# Fitting a nanobody to a DUF4258 domain-containing protein

How can one binder accommodate both greasy and charged chemistry? This site, on a DUF4258 domain-containing protein from the Patescibacteria group, places leucine and valine side chains near aspartate, histidine and arginine. A partner has to cover the nonpolar surface without stranding polar groups that would otherwise bond to water.

Target sequence: MKVVFTKHATKKFTDLKLLGVFLSRKKIFSIIDKPLRTDKSSDYPNVIACGELDQTHVILVVYKIEDDIITIITFFPGRKRRYLK

Starting nanobody: QVQLQESGGGLVQPGGSLRLSCAASGDDRFIYVSGWYRQSPGKQRELVATIITNGSTKHVYSVKGRFTISRENAKNAWYLQMNSLKPEDTGVYYCHALLEGGRHSWGQGTQVTVSS

Predicted structure:
């Protein structure tokens, strides 16, 4: 399955790296493939996958699947206490 | 729901020092990255330094070795120690936070003037 990033998601990699938050495309792929938690209903048809960022935070990845293409829409940090209940 | 307020700006001679403070009010559990930006006359606002909740810091090249960002979790505050100040450091300094959910919060700015 092919994975593509929106312009917003692509720019977010650059913006976060400037702040010292390092995320790779491989990391985003690993989160989609083996998420800690998945929410398929709250932002349907988008899927929200949760993956580890550091000891206290996760990264939330928002994506959709259409015609065998995964589109990464956005991602953002969140507290583990809030998202890994 | 986080508001930021800077303090500690002022007029200083070249070679001098200032310490900027950023006080956050509201729920600081939402702050993931704390930072400082500056805007010099006629230029765009630029990053100066950041500190992540895990303690990792980053400083831009032009201030490395002269400026130090730090965070005091108990006081919900972070600081920019500015040493060996130069006229080109003159500008308005803004504290910044990257919040949970990817939102940004900004202070109102504090003037730093480095002049003889």

All structures and binding outcomes here are computed predictions, not laboratory measurements. Numbering is sequential along each chain rather than by an antibody scheme. Each round mutates the running best, initially the starting nanobody, in its binding loops (CDRs).

## Round 1

Are Thr50→Ser and Asn54→Arg, both in CDR2, predicted to make the binder bind better?

Result: No, predicted binding is far worse, and both are dropped. Thr50 packs against target Leu19 and hydrogen-bonds to its backbone, while Asn54 only grazes target Asp54. The variant has no reliable pose, so either the lost methyl group or the bulky arginine could be responsible.

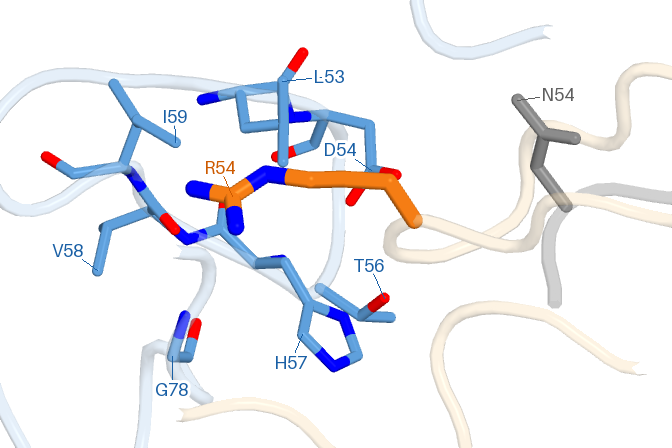
Asn54→Arg laid onto the earlier pose near target Asp54 and His57, with the old side chain gray, the new one orange and target residues blue. These views use one predicted model apiece and draw its polar contacts as dashes; the text goes by what most predictions agree on, which may be fewer bonds.

## Round 2

Compared with the running best, does His96→Tyr in CDR3 improve predicted binding?

Result: Yes, predicted binding improves, and Tyr96 is kept. Both rings pack against target Leu19. The larger, less polar tyrosine probably covers that leucine better.

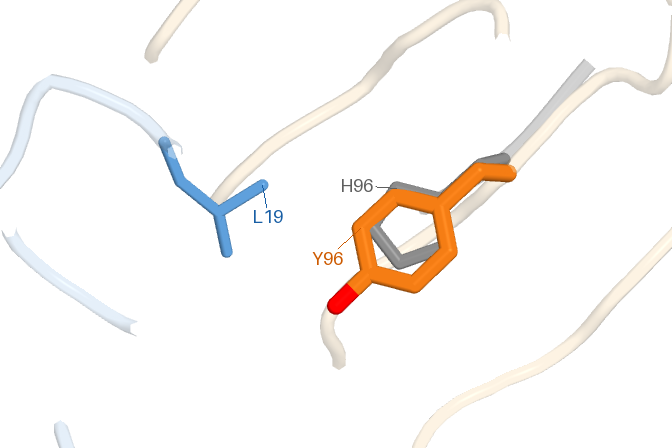
His96→Tyr beside target Leu19.

## Round 3

What affinity change is expected from Phe30→His in CDR1 with Leu99→Arg in CDR3?

Result: An increase is expected, and both are carried forward. Like phenylalanine, His30 lies against target Arg79, but it also packs on and hydrogen-bonds to target His57. Position 99 only brushes target Pro77 before and after, while binder Glu100 gains contact with target Tyr83. Neither mutation can be credited alone.

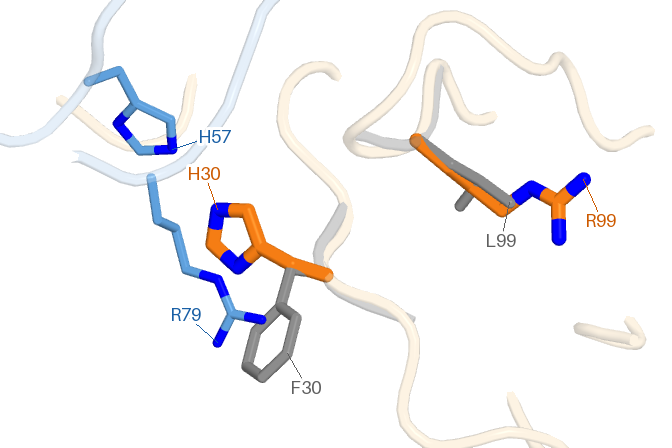
Phe30→His and Leu99→Arg, with target His57 and Arg79.

## Round 4

Does Glu100→Arg in CDR3 strengthen predicted binding?

Result: No, predicted binding falls sharply, so Glu100 stays. The glutamate forms salt bridges with target Arg79 and Arg82, hydrogen-bonds to the Arg79 backbone, and packs against Gly78, Arg79 and Tyr83. Reversing its charge probably turns attraction into repulsion, and no dependable pose emerges.

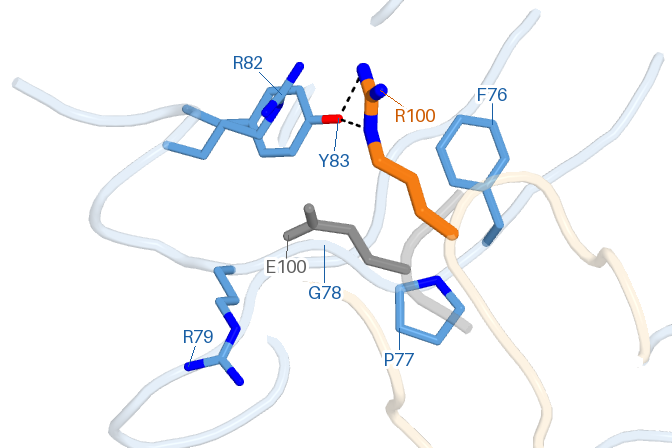
Glu100→Arg near target Arg79, Arg82 and Tyr83.

## Round 5

Is the Tyr96→Asn version predicted to improve on the running best?

Result: No, predicted binding declines steeply, and Tyr96 is retained. The model cannot place this variant with confidence. A short, polar amide is presumably a poor substitute for a ring against target Leu19.

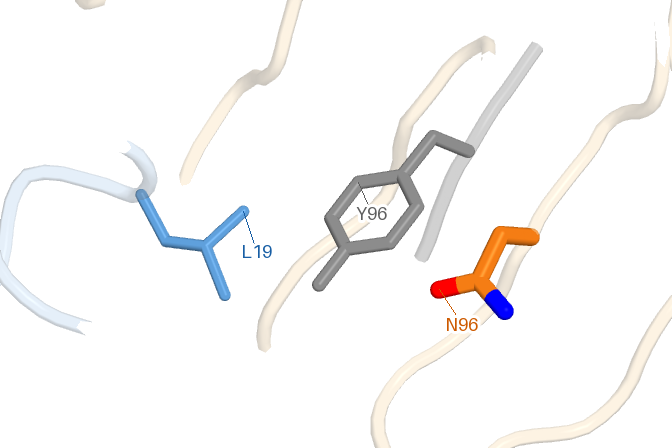
Tyr96→Asn beside target Leu19.

## Round 6

How is affinity expected to change with Thr53→Tyr in CDR2 and Tyr96→Leu?

Result: A large decrease is expected, and neither is kept. Binder Thr53 rests on target His57 and Tyr96 on target Leu19, but the variant's pose is uncertain. Tyrosine may crowd position 53, or leucine may fail to replace the ring at 96; the pair cannot separate these explanations.

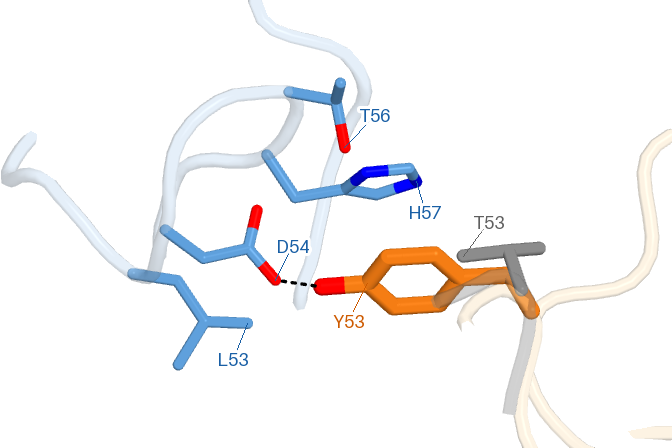
Thr53→Tyr near target Asp54, Thr56 and His57.

## Round 7

Does Gly102→Trp in CDR3 make the modelled binding stronger?

Result: No, it is predicted to be weaker, so Gly102 stays. Glycine skims target Phe76 and Pro77, whereas tryptophan packs against target Lys12, Asp15, Leu16 and Pro77. Binder Lys58 gains contact with target Gly20, but Glu100 loses target Tyr83, and His30 moves its hydrogen bond from target His57 to Arg79. The extra bulk may disturb the surrounding fit.

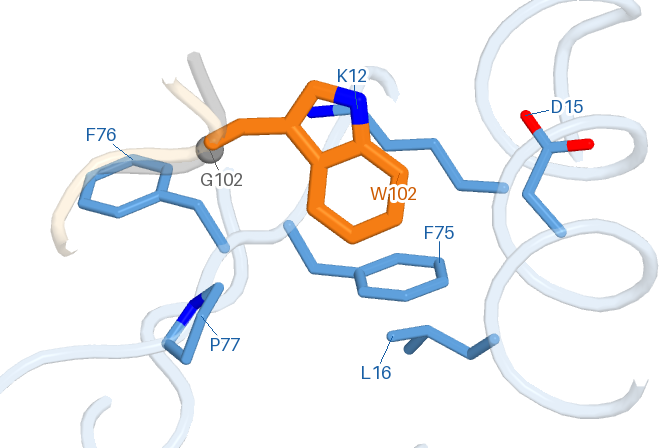
Gly102→Trp with target Lys12, Asp15, Leu16 and Pro77.

## Round 8

Against the running best, does His30→Gln improve predicted binding?

Result: No, predicted binding is on a par, and His30 is retained. Glutamine gives up the contacts with target His57 and Arg79 and makes no steady replacements. Binder Leu98 gains packing on target Leu19, while Glu100 loses target Tyr83. The histidine's contacts appear dispensable.

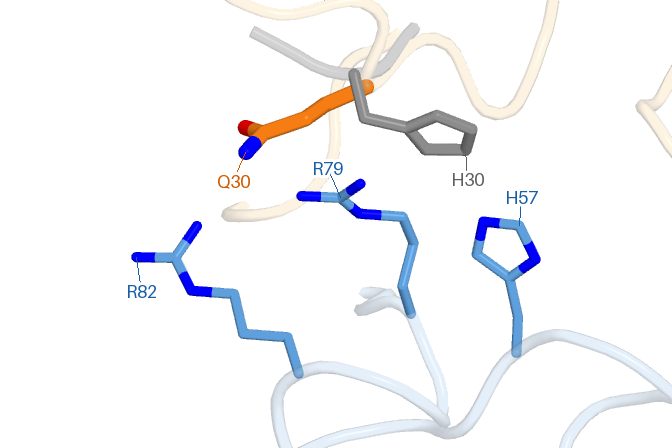
His30→Gln near target His57, Arg79 and Arg82.

## Round 9

What is the expected affinity change for Lys58→Met in CDR2 with Glu100→Gly?

Result: A large decrease is expected, and both are discarded. Methionine packs on target Leu18 and Leu19 but loses lysine's hydrogen bonds to the backbone of target Lys17 and Leu18. Glycine forfeits both salt bridges and merely grazes target Pro77 and Gly78. Round 4 makes the missing glutamate a likely cause, though Met58 may contribute.

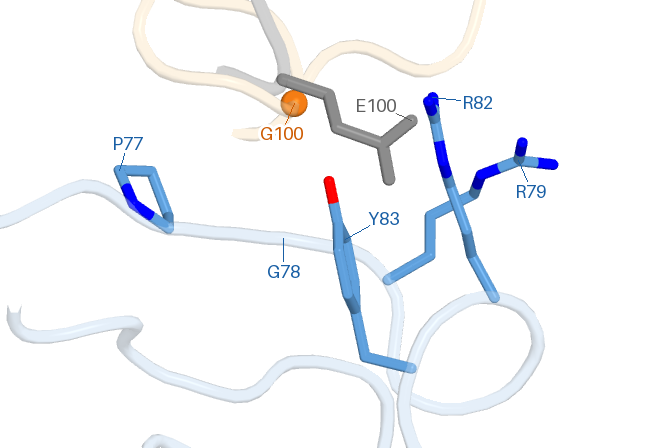
Glu100→Gly near target Gly78, Arg79 and Arg82.

## Round 10

Are Tyr32→Asp in CDR1 and Gly101→Ser in CDR3 predicted to tighten binding?

Result: No, predicted binding is much weaker, with no trustworthy pose, and neither is adopted. Tyr32 packs against target Val21, Leu53, His57 and Pro77 and hydrogen-bonds to target Asp54. Gly101 makes a backbone-to-backbone hydrogen bond with target Pro77. Aspartate could repel Asp54 and serine could strain the loop, but their effects are not separated here.

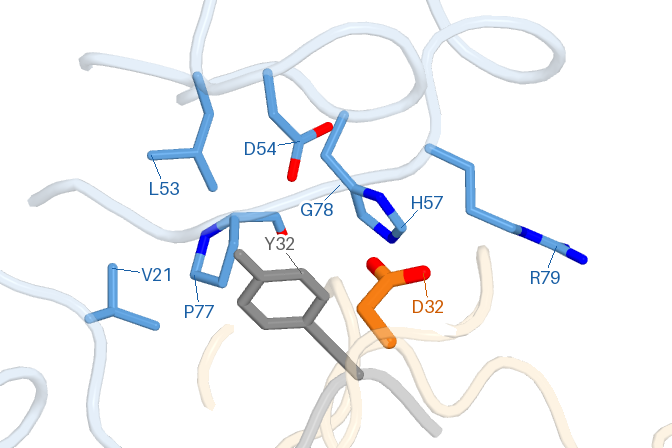
Tyr32→Asp among target Val21, Leu53, Asp54, His57 and Pro77.

## Round 11

Does the His30→Glu version surpass the running best in predicted binding?

Result: No, predicted binding is about the same, so His30 stays. Although target Arg79 is nearby, glutamate forms no lasting contact with it or with target His57. Binder Leu98 again picks up target Leu19. As in round 8, position 30 looks tolerant.

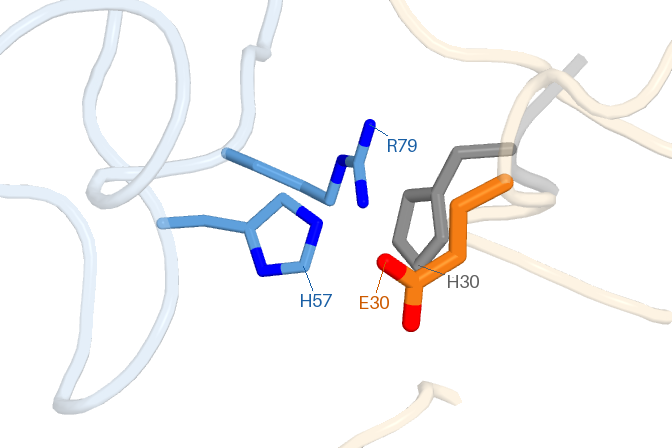
His30→Glu near target His57 and Arg79.

## Round 12

What should Arg29→Leu in CDR1 do to predicted affinity?

Result: An increase is predicted, and Leu29 joins the running best. Neither side chain touches the target steadily. Binder His30 shifts its hydrogen bond from target His57 to Arg79, and Lys58 loses its bond to the backbone of target Lys17. These contacts do not explain the gain, which may be an indirect effect of loop shape or charge.

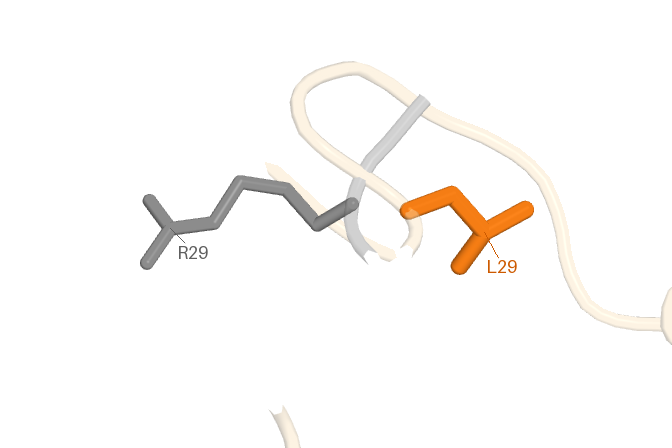
Arg29→Leu, with no target residue close enough to be drawn.

## Round 13

Is Gly101→Phe predicted to make the nanobody bind better?

Result: No, predicted binding is far worse, and Gly101 remains. Phenylalanine packs against target Phe76 and Arg82, and binder Lys58 regains its bond to target Lys17, but the backbone hydrogen bond to target Pro77 disappears. Glycine probably allows a close approach or backbone shape that a side chain obstructs.

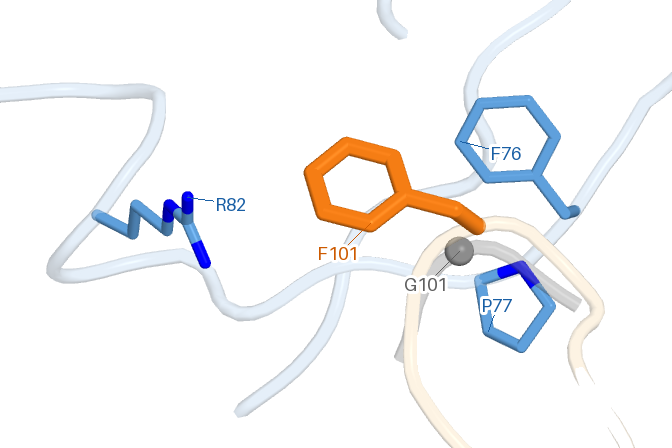
Gly101→Phe with target Phe76, Pro77 and Arg82.

## Round 14

Relative to the running best, is predicted binding improved by Thr50→Val?

Result: No, it is predicted to decline greatly, so Thr50 stays. Valine has nearly the same shape and still packs on target Leu19, but it lacks the hydroxyl that bonds to that residue's backbone. Binder Ile52 also shifts from target Val21 to Gly20. The lost hydrogen bond is the likeliest cause.

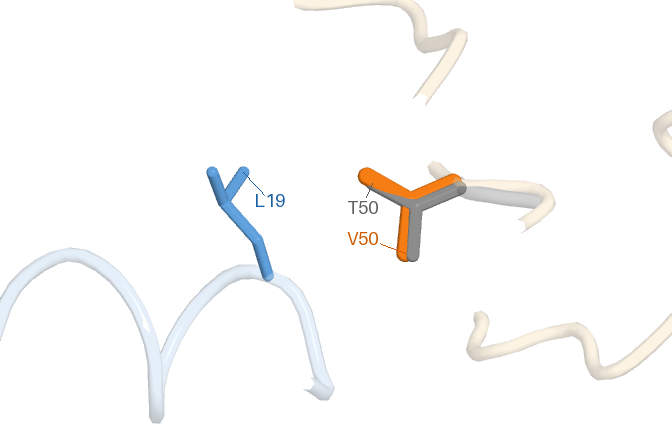
Thr50→Val beside target Leu19.

## Round 15

What affinity change is expected for Tyr32→Glu?

Result: A large decrease is expected, and Tyr32 is retained. This time position 32 changes alone, and again no credible pose is found. Glutamate probably fails both by removing the ring from target Val21, Leu53, His57 and Pro77 and by bringing negative charge near target Asp54.

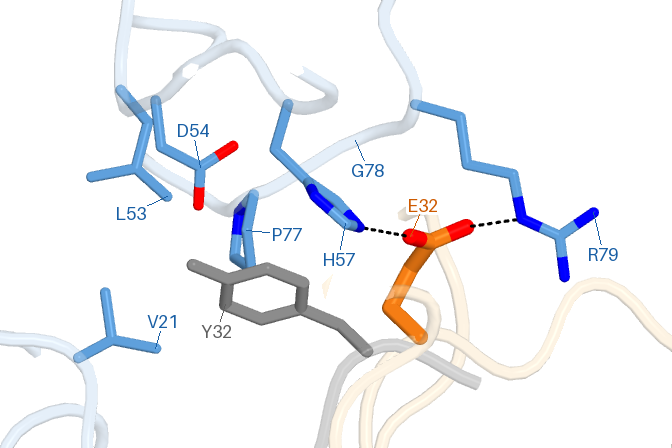
Tyr32→Glu among target Val21, Leu53, Asp54, His57 and Pro77.

## Round 16

Does Thr50→Gly give better modelled binding?

Result: No, modelled binding is much worse, and the mutation is dropped. Glycine offers neither threonine's hydroxyl nor its packing against target Leu19, which plausibly explains why the variant has no well-defined pose.

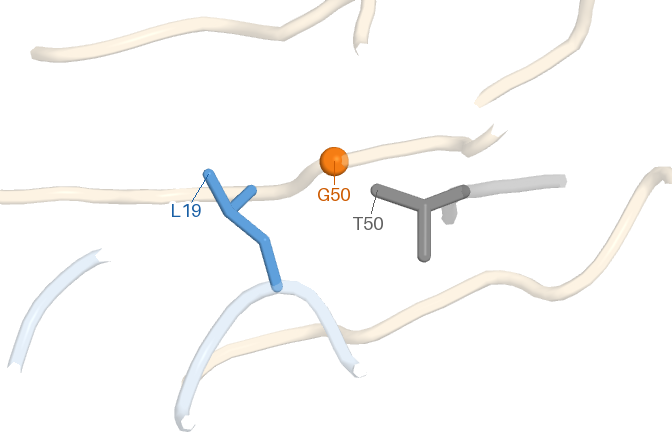
Thr50→Gly beside target Leu19.

## The final design

The overall best comes from round 12 and carries Arg29→Leu, Phe30→His, His96→Tyr and Leu99→Arg. It is predicted to bind far better than the start, with a confidently modelled interface.

Final sequence: QVQLQESGGGLVQPGGSLRLSCAASGDDLHIYVSGWYRQSPGKQRELVATIITNGSTKHVYSVKGRFTISRENAKNAWYLQMNSLKPEDTGVYYCYALREGGRHSWGQGTQVTVSS

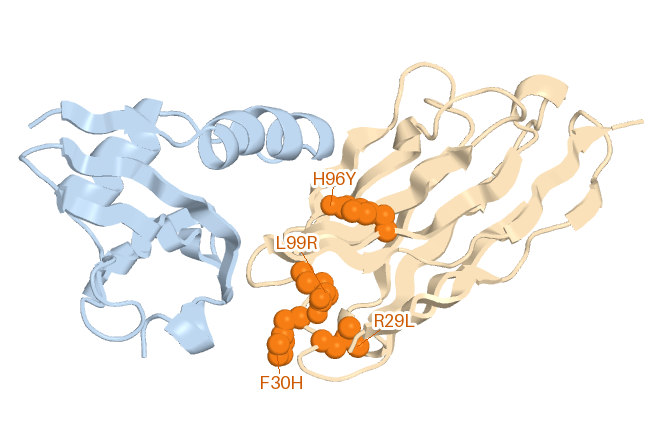
The final complex, with the target pale blue, the binder pale orange and side chains that differ from the start as orange spheres.

## What this target wants

Around target Leu19, the predictions favor an aromatic ring at binder position 96, with tyrosine ahead of histidine, and threonine at 50 to combine packing with a hydrogen bond. They favor tyrosine at 32, covering nonpolar surface while bonding to target Asp54. In CDR3, they favor glutamate at 100 against target Arg79 and Arg82, followed by glycines at 101 and 102.

Binder Ile52, Thr53 and Lys58 supply further contacts, though none is tested alone. Position 30 accepts several polar side chains, and leucine is preferred to arginine at 29 for reasons that remain unclear.

The predictions argue against an acid at 32, a positive charge at 100, a small polar residue at 96 and losing the hydroxyl at 50. They also disfavor bulky rings at 101 and 102, even when those add new contacts.